# A nanobody against bacterial ClpS

The surface covered by this nanobody was a largely helical patch, edged by loops, on the bacterial Clp protease adapter protein ClpS. All structures and effects on binding were computed, and none was tested experimentally.

Target sequence: MRKRSPFPNILPPRADAGGPATAPGVIETISEETKTNLAPPWHVIVRNDPINLMTYVTMVFQKVFGYTRQKAERHMMEVHKRGQSIVWTGGREPAEHYVRVLQQYHLLALMEQAEP

Starting nanobody: DVQLQASGGGSVQAGGSLRLSCVASQNVSSFLLLGWYRQVPGSQRERVALIAGDETSYAGSVEGRFTISRDNAKNSIYLQMNNLKPEDSAVYYCRAIDDKSYWGQGTQVTVSS

A model of the two together, with the target as the first chain:
Amino acid sequence: MRKRSPFPNILPPRADAGGPATAPGVIETISEETKTNLAPPWHVIVRNDPINLMTYVTMVFQKVFGYTRQKAERHMMEVHKRGQSIVWTGGREPAEHYVRVLQQYHLLALMEQAEP
Amino acid sequence: DVQLQASGGGSVQAGGSLRLSCVASQNVSSFLLLGWYRQVPGSQRERVALIAGDETSYAGSVEGRFTISRDNAKNSIYLQMNNLKPEDSAVYYCRAIDDKSYWGQGTQVTVSS
């Protein structure tokens, strides 16, 4: 249960101002995807598979998402060390596309809708 | 479409050596992952050796005995198998991955005691 301040929803409209609709961890995927009708976005998640080479996973993230090597390596290390990583977040249809592509590269990929 | 042709299998006594070859119909440098897998009847295919860029990985049961390599000029990957054991008997498949996964037809390796 959250302690709500006395000004939660009845107050000013918020917040928003065209800003992100979700928690901070999704900032880099909110760049103007207009199809996100204020519904929570979808997370694309890759889980660890001990058989995969770390270099291969890194290269897949660079190829699929266009990430820099450093960003792709960060996601790969999260997969390796924490068991999974949220590698992309955004609208449902692009998320479904990314899950299919990652699965074609034989990564353990799935998607989940973010919490409101 | 990509075609992979595996060869080099055969029968050998335990302790012997074999070299498997796999020739691709396009540049092997264009794939993100290349490798060798093996399968005995009644089991799933298992990873033997993988190569991505300059990184290689081996199943624990073959590490130190098997070496994967790549020759971009010949569009080929190889598996040098030394100190072979009866447990290494299987059909060996090469595999290449870019945005799709491709398999060779397999080559039989039989190691006699």
């Amino acid at each position: 249960m959250r302690k709500r301040s006395p000004f939660p929803n009845i107050l000013p409209p918020r917040a928003d101002a065209g800003g992100p609709a979700t928690a901070p961890g999704v900032i880099e995927t909110i760049s103007e995807e207009t199809k996100t009708n204020l519904a929570p976005p979808w997370h694309v998640i890759v889980r660890n598979d001990p058989i995969n080479l770390m270099t291969y996973v890194t290269m897949v993230f660079q190829k699929v998402f266009g990430y820099t090597r450093q960003k792709a390596e960060r996601h790969m290390m999260e997969v390796h060390k924490r068991g999974q990583s949220i590698v992309w977040t955004g609208g449902r249809e692009p998320a479904e596309h990314y899950v299919r592509v990652l699965q074609q590269y034989h990564l353990l990929a799935l998607m989940e809708q973010a919490e409101p | 479409d990509v075609q992979l042709q595996a060869s080099g299998g055969g029968s050998v006594q335990a302790g012997g050596s074999l070299r498997l070859s796999c020739v691709a119909s396009q540049n092997v440098s264009s794939f993100l992952l290349l490798g060798w897998y093996r399968q005995v009847p009644g089991s799933q295919r298992e990873r033997v050796a993988l190569i991505a860029g300059d990184e290689t990985s081996y199943a624990g049961s073959v590490e130190g005995r098997f070496t994967i390599s790549r020759d971009n000029a010949k569009n080929s990957i190889y598996l040098q198998m030394n100190n072979l054991k009866p447990e290494d008997s299987a059909v060996y498949y090469c595999r290449a991955i870019d945005d799709k996964s491709y398999w060779g037809q397999g080559t039989q390796v039989t190691v006699s005691s």

Residues are numbered sequentially along each chain, without an antibody numbering scheme. Each step mutated the incumbent, the best binder up to that point, and was compared with it.

## 1. L32A

Predicted binding worsened with L32A. The CDR1 leucine had rested against the target's Y56, M59 and Y105, and with alanine no reliable pose emerged. A methyl group was probably too short to fill this hydrophobic patch.

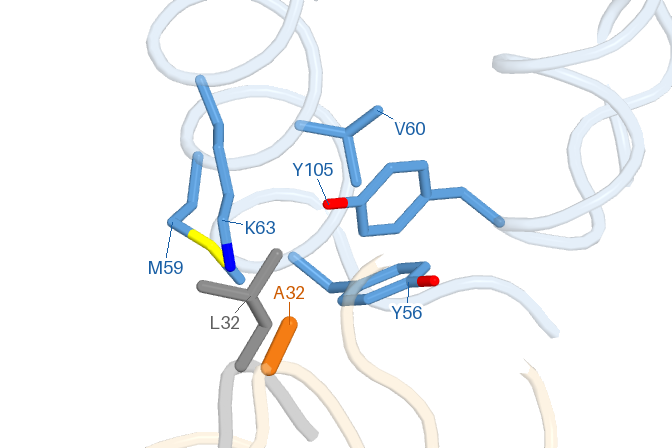
L32A beside target Y56, M59, V60, K63 and Y105, with the old side chain gray, the new one orange and target residues blue. Dashes in these pictures mark polar contacts in a single prediction; a bond that most other predictions lack is treated as absent in the text.

## 2. S101D

In the modelled complex, the S101D variant bound far more favorably than the incumbent. The CDR3 serine had simply leaned on the target's H106, whereas aspartate hydrogen-bonded to it. A carboxylate is a strong acceptor for a histidine NH, which plausibly explained the gain. S101D was carried forward.

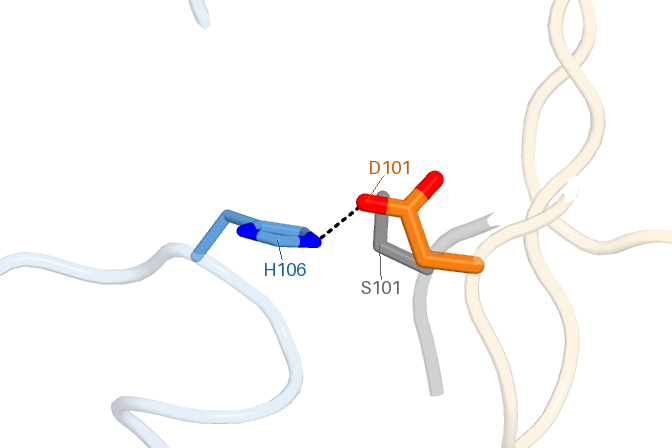
S101D with target H106.

## 3. I97L

With I97L, the binder was predicted to bind more weakly than the incumbent. In CDR3, isoleucine had only grazed the target's Y56 and H106, while leucine packed against both. The closer contact did not explain the decline, though isoleucine's branching near the backbone may have suited the loop better.

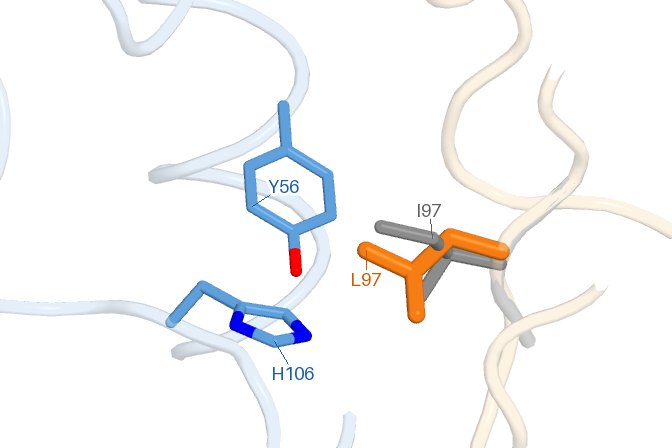
I97L with target Y56 and H106.

## 4. E55Q

Following E55Q, the complex was computed to be less stable. The CDR2 glutamine preserved glutamate's hydrogen bonds to the target's T55 and to the backbone of M54 and T55. It still lay against L53 but no longer packed on T55, and the backbone of binder D98 gained a hydrogen bond to target Y105. Exposed backbone NH groups at the start of a helix favor a negative partner, so the neutral amide was probably a weaker substitute.

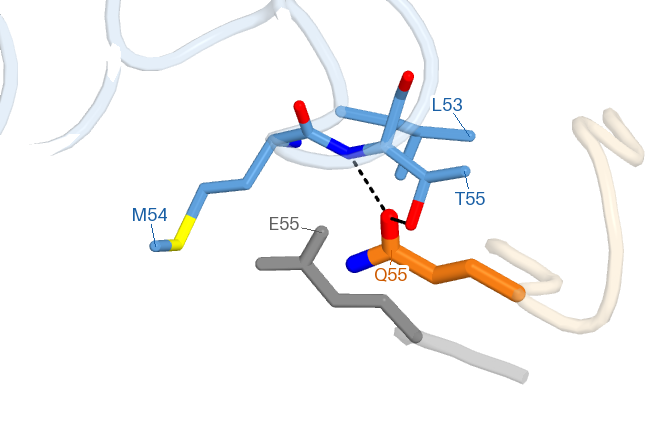
E55Q with target L53, M54 and T55.

## 5. D98K

For the binder carrying D98K, predicted association was favored over the incumbent. Aspartate had scarcely reached the target's Y105, whereas lysine hydrogen-bonded to it through the backbone. Binder I97 now packed against target Y56 and Y105, and binder D101 against H106. With no salt bridge from the lysine, the benefit seemed to come from a better-seated CDR3. D98K was retained.

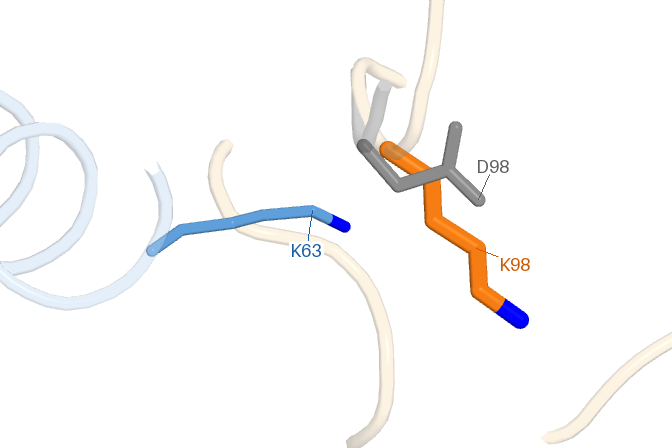
D98K near target K63, with the old binder laid onto the new pose.

## 6. V28I, G53R and Y58E

The variant combining V28I, G53R and Y58E was expected to associate about as readily as the incumbent, which stayed in place. Binder positions 28 and 58 made no lasting contact before or after. In CDR2, glycine had skimmed the target's T55 and M59, while arginine packed on M59 but approached the similarly charged R69. The binder also lost K98's hydrogen bond to Y105 and D101's packing on H106, so gains and losses may have cancelled.

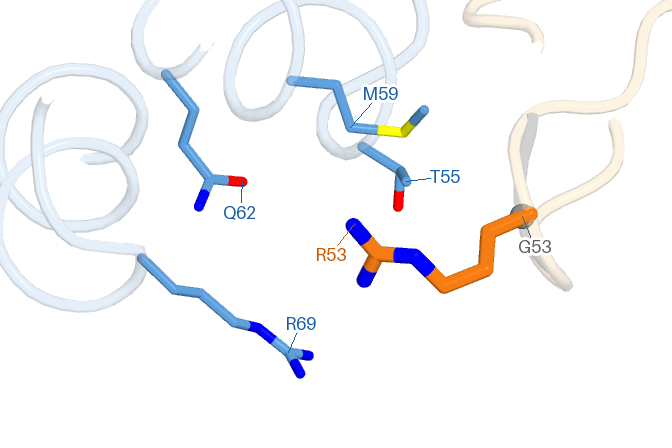
G53R with target T55, M59, Q62 and R69.

## 7. L32E, I97V and K98W

Together, L32E, I97V and K98W sharply worsened predicted binding, leaving no dependable pose. Binder L32 had touched the target's Y56, M59, V60, K63 and Y105, while I97 had packed on both tyrosines and K98's backbone had bonded to Y105. Placing a carboxylate in that largely nonpolar patch was a plausible cost, but the mutations could not be judged separately.

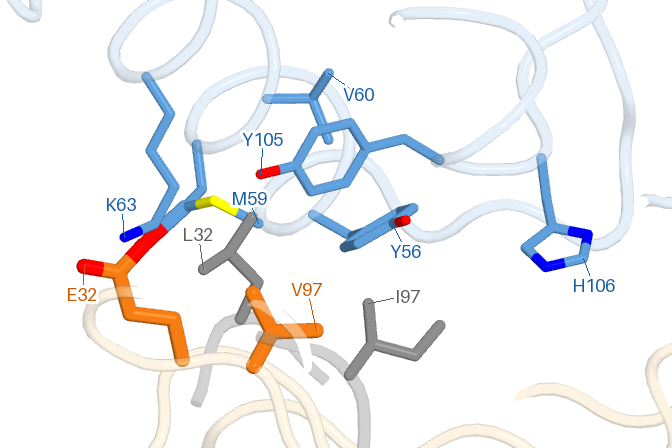
L32E and I97V with target Y56, M59, V60, K63, Y105 and H106.

## 8. R95H

The R95H variant bound less favorably than the incumbent in the model. The CDR3 arginine had hydrogen-bonded to the target's H106, which the shorter histidine hardly reached. Binder R47 gained a salt bridge to target D49 and a hydrogen bond to N52, and binder L50 met target I51. However, binder E55 lost its packing on T55, and K98 its bond to Y105. In this design, the wider rearrangement apparently cost more than it returned.

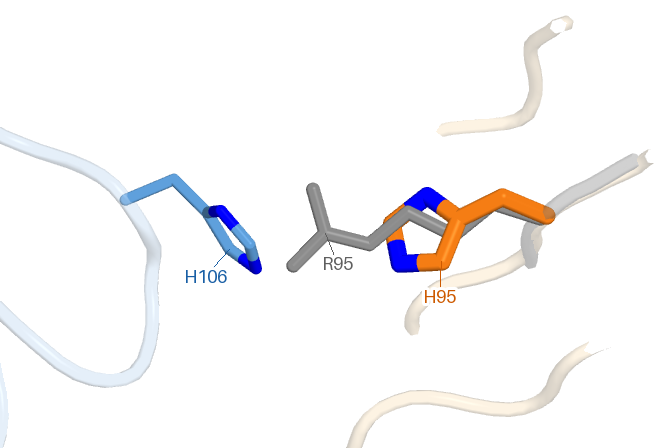
R95H with target H106, with the old binder laid onto the new pose.

## 9. G53Q, R95V and D101G

A binder with G53Q, R95V and D101G was predicted to bind more weakly. Glutamine added packing on the target's M59, but valine and glycine gave up their predecessors' hydrogen bonds to H106, with glycine instead bonding backbone to backbone with target Q104.

Binder Y37 took up a hydrogen bond to H106, R47 paired with target D49, and L50 packed on target I51. Meanwhile, binder L32 left M59, and A52 left L53 and T55. No single mutation could be blamed for so broad a shift.

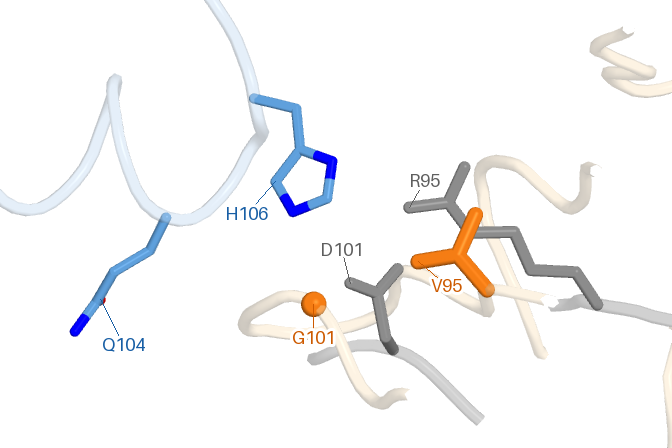
D101G and R95V with target Q104 and H106.

## 10. G53R

Following G53R alone, the modelled complex was about equally stable, and the incumbent stood. Arginine packed on the target's T55, which glycine had only brushed, but again came near R69. Charge repulsion and the loss of binder D101's packing on H106 may have offset the added contact.

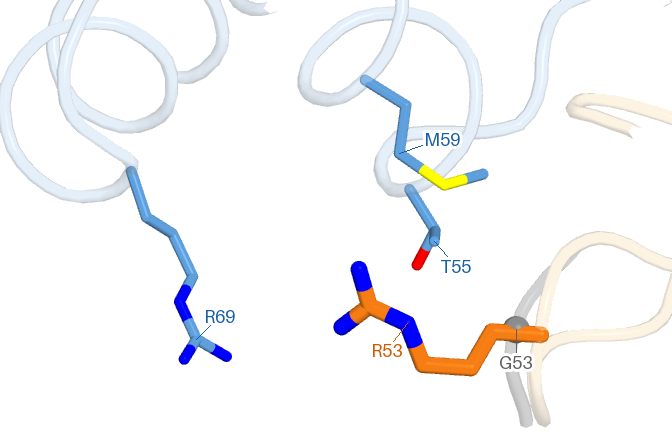
G53R with target T55, M59 and R69.

## 11. L33A

With L33A, computed association was strongly disfavored relative to the incumbent. This CDR1 leucine had lain against the target's Y56, and the alanine variant had no convincing pose. The larger side chain probably covered the aromatic ring, and may also have supported the binder's own loops.

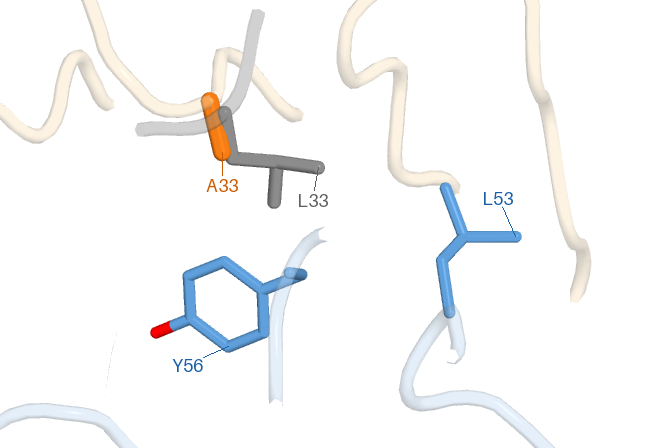
L33A with target L53 and Y56.

## 12. S29D, I97L and K98S

The S29D, I97L and K98S variant was expected to associate far less readily. Binder position 29 stayed clear of the target. Leucine 97 kept contact with target Y56 but traded Y105 for H106, serine 98 lacked lysine's backbone bond to Y105, and binder D101 stopped packing on H106. CDR3 appeared to have loosened its hold on Y105, although each mutation's share was unresolved.

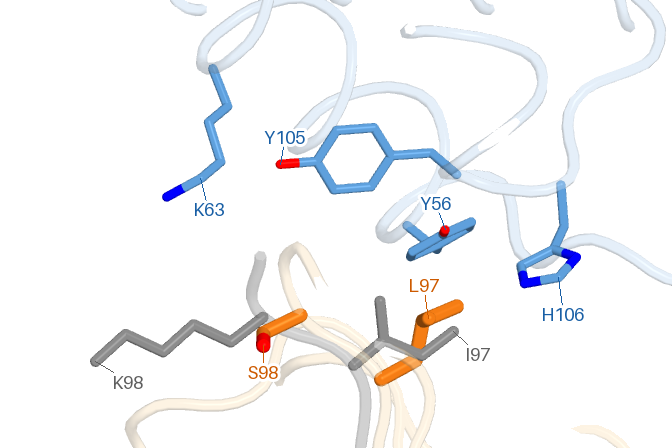
I97L and K98S with target Y56, K63, Y105 and H106.

## 13. E55L

Predicted binding deteriorated greatly with E55L, and the binder could not be placed with confidence. Glutamate had packed on the target's L53 and T55 and hydrogen-bonded at M54 and T55. Leucine's side chain could accept no hydrogen bonds, which likely explained why it fared worse than glutamine had.

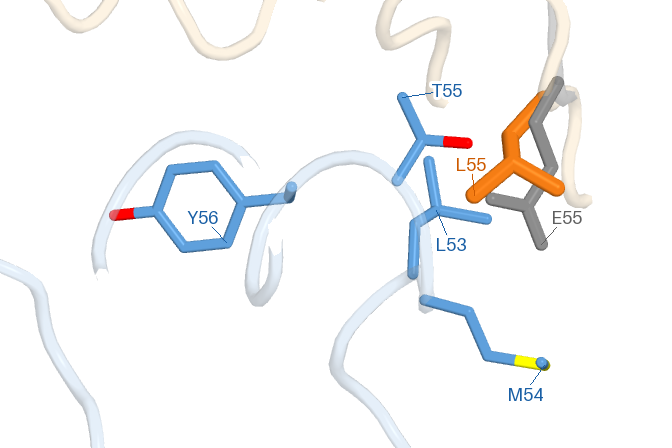
E55L with target L53, M54, T55 and Y56, with the variant laid onto the earlier design's pose.

## 14. V28I, L50N and G53R

In the model, the variant with V28I, L50N and G53R bound more favorably and became the incumbent. Binder position 28 remained out of contact. In CDR2, asparagine 50 only grazed the target's L53, where leucine had packed, while arginine 53 lay against T55 and M59. G53R alone had been neutral, so the gain presumably involved the other mutations, but L50N was never tried separately.

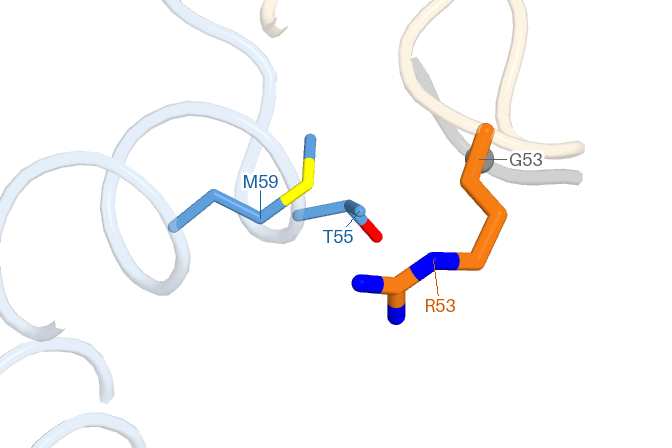
G53R with target T55 and M59.

## 15. N50Y

The N50Y binder was predicted to bind much more weakly. Asparagine had sat in faint contact with the target's L53, and tyrosine yielded no credible pose. Its bulky ring may have crowded the target loop there.

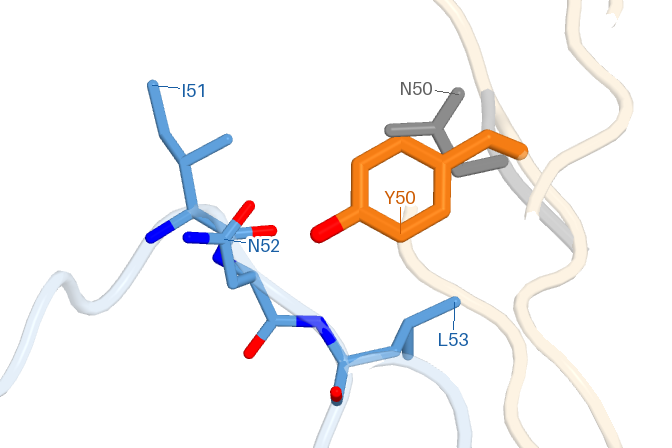
N50Y with target I51, N52 and L53, with the variant laid onto the earlier design's pose.

## 16. R95H

Following R95H in the newer incumbent, the complex was computed to be more stable, and the mutation was kept. Arginine's hydrogen bond to the target's H106 disappeared and histidine made no lasting contact, so the contacts did not explain the gain. The same mutation had hurt in step 8, and only V28I, L50N and G53R distinguished the two backgrounds. Its effect evidently depended on the rest of the binder.

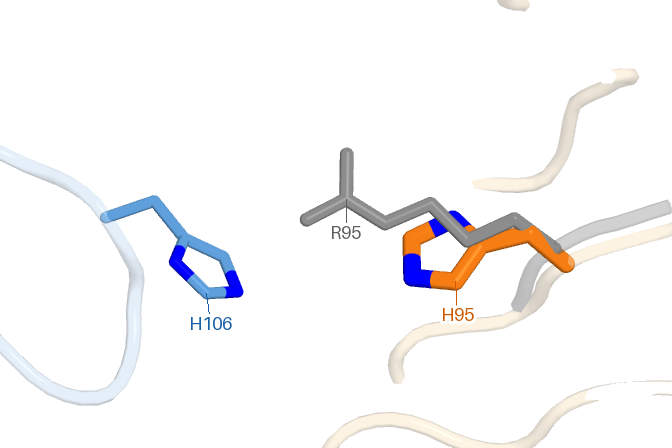
R95H with target H106.

## 17. S57N

For S57N, predicted association was on par with the incumbent, which was retained. Like the CDR2 serine, asparagine packed on the target's L53, and it added a hydrogen bond to the backbone of target I51. That bond may merely have replaced one to water.

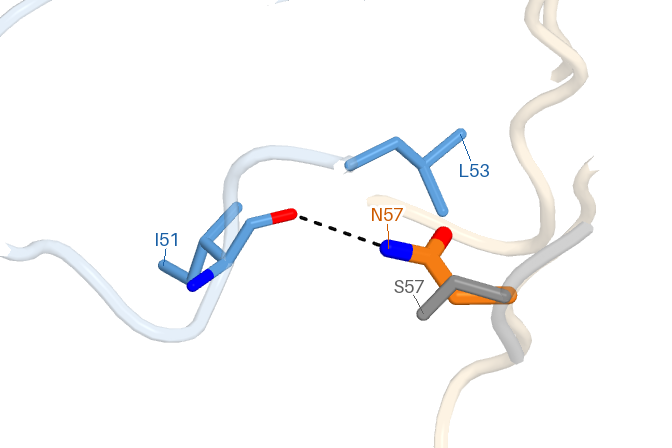
S57N with target I51 and L53.

## 18. F31Y, I51N and S57V

The variant carrying F31Y, I51N and S57V was expected to associate less readily. Tyrosine 31 brushed the target's M59, where phenylalanine had made no regular contact. Binder position 51 still skimmed target L53, position 57 still packed on it, and binder R47 gained a hydrogen bond to the backbone of target I51. These contacts offered no clear reason for the decline.

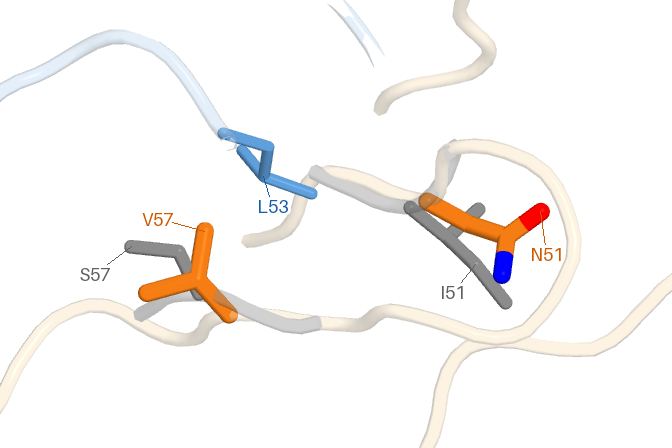
S57V and I51N with target L53.

## 19. L32A, N50V and I51F

Predicted binding fell steeply with L32A, N50V and I51F, and no trustworthy pose remained. Binder L32 had packed on the target's Y56, M59 and Y105, while binder N50 and I51 had lightly touched L53. L32A had already hurt alone, but the CDR2 mutations may have added to the damage.

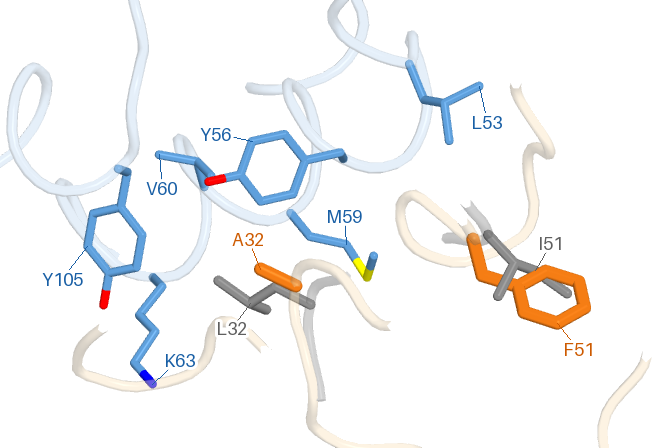
L32A and I51F with target L53, Y56, M59, V60, K63 and Y105, with the variant laid onto the earlier design's pose.

## The final design and what ClpS favored

The best design came from step 16 and carried V28I, L50N, G53R, R95H, D98K and S101D. It was predicted to bind far better than the starting nanobody, with a confidently modelled interface.

Final nanobody: DVQLQASGGGSVQAGGSLRLSCVASQNISSFLLLGWYRQVPGSQRERVANIARDETSYAGSVEGRFTISRDNAKNSIYLQMNNLKPEDSAVYYCHAIKDKDYWGQGTQVTVSS

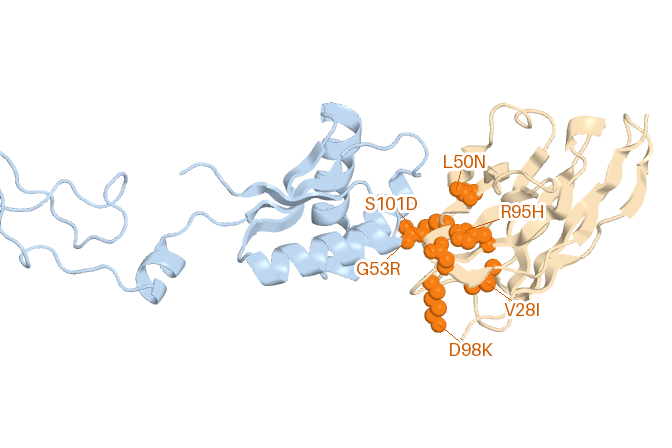
The whole final complex, with the target pale blue, the binder pale orange and side chains that differ from the start as orange spheres.

The predictions favored a hydrophobic center, with binder L32 on the target's Y56, M59 and Y105, L33 on Y56, and I97 on both tyrosines. Carboxylates were preferred on either side: binder E55 at the helix start formed by target M54 and T55, and binder D101 at H106. Lysine outperformed aspartate at binder position 98, although its backbone partner in the final model was target K63 rather than Y105.

Around the edge, the binder's small A52 and S57 lay against target L53, and framework R47 against target I51. Binder position 57 tolerated asparagine, and R53 was tolerated despite its proximity to target R69. Histidine at binder position 95 helped only alongside the step 14 mutations.

The predictions argued against shortening binder L32 or L33, replacing E55 with a neutral residue, exchanging I97 for leucine, or putting a bulky aromatic at position 50. Extra peripheral contacts alone were a poor guide, so the models favored preserving the nonpolar center and its flanking carboxylates first.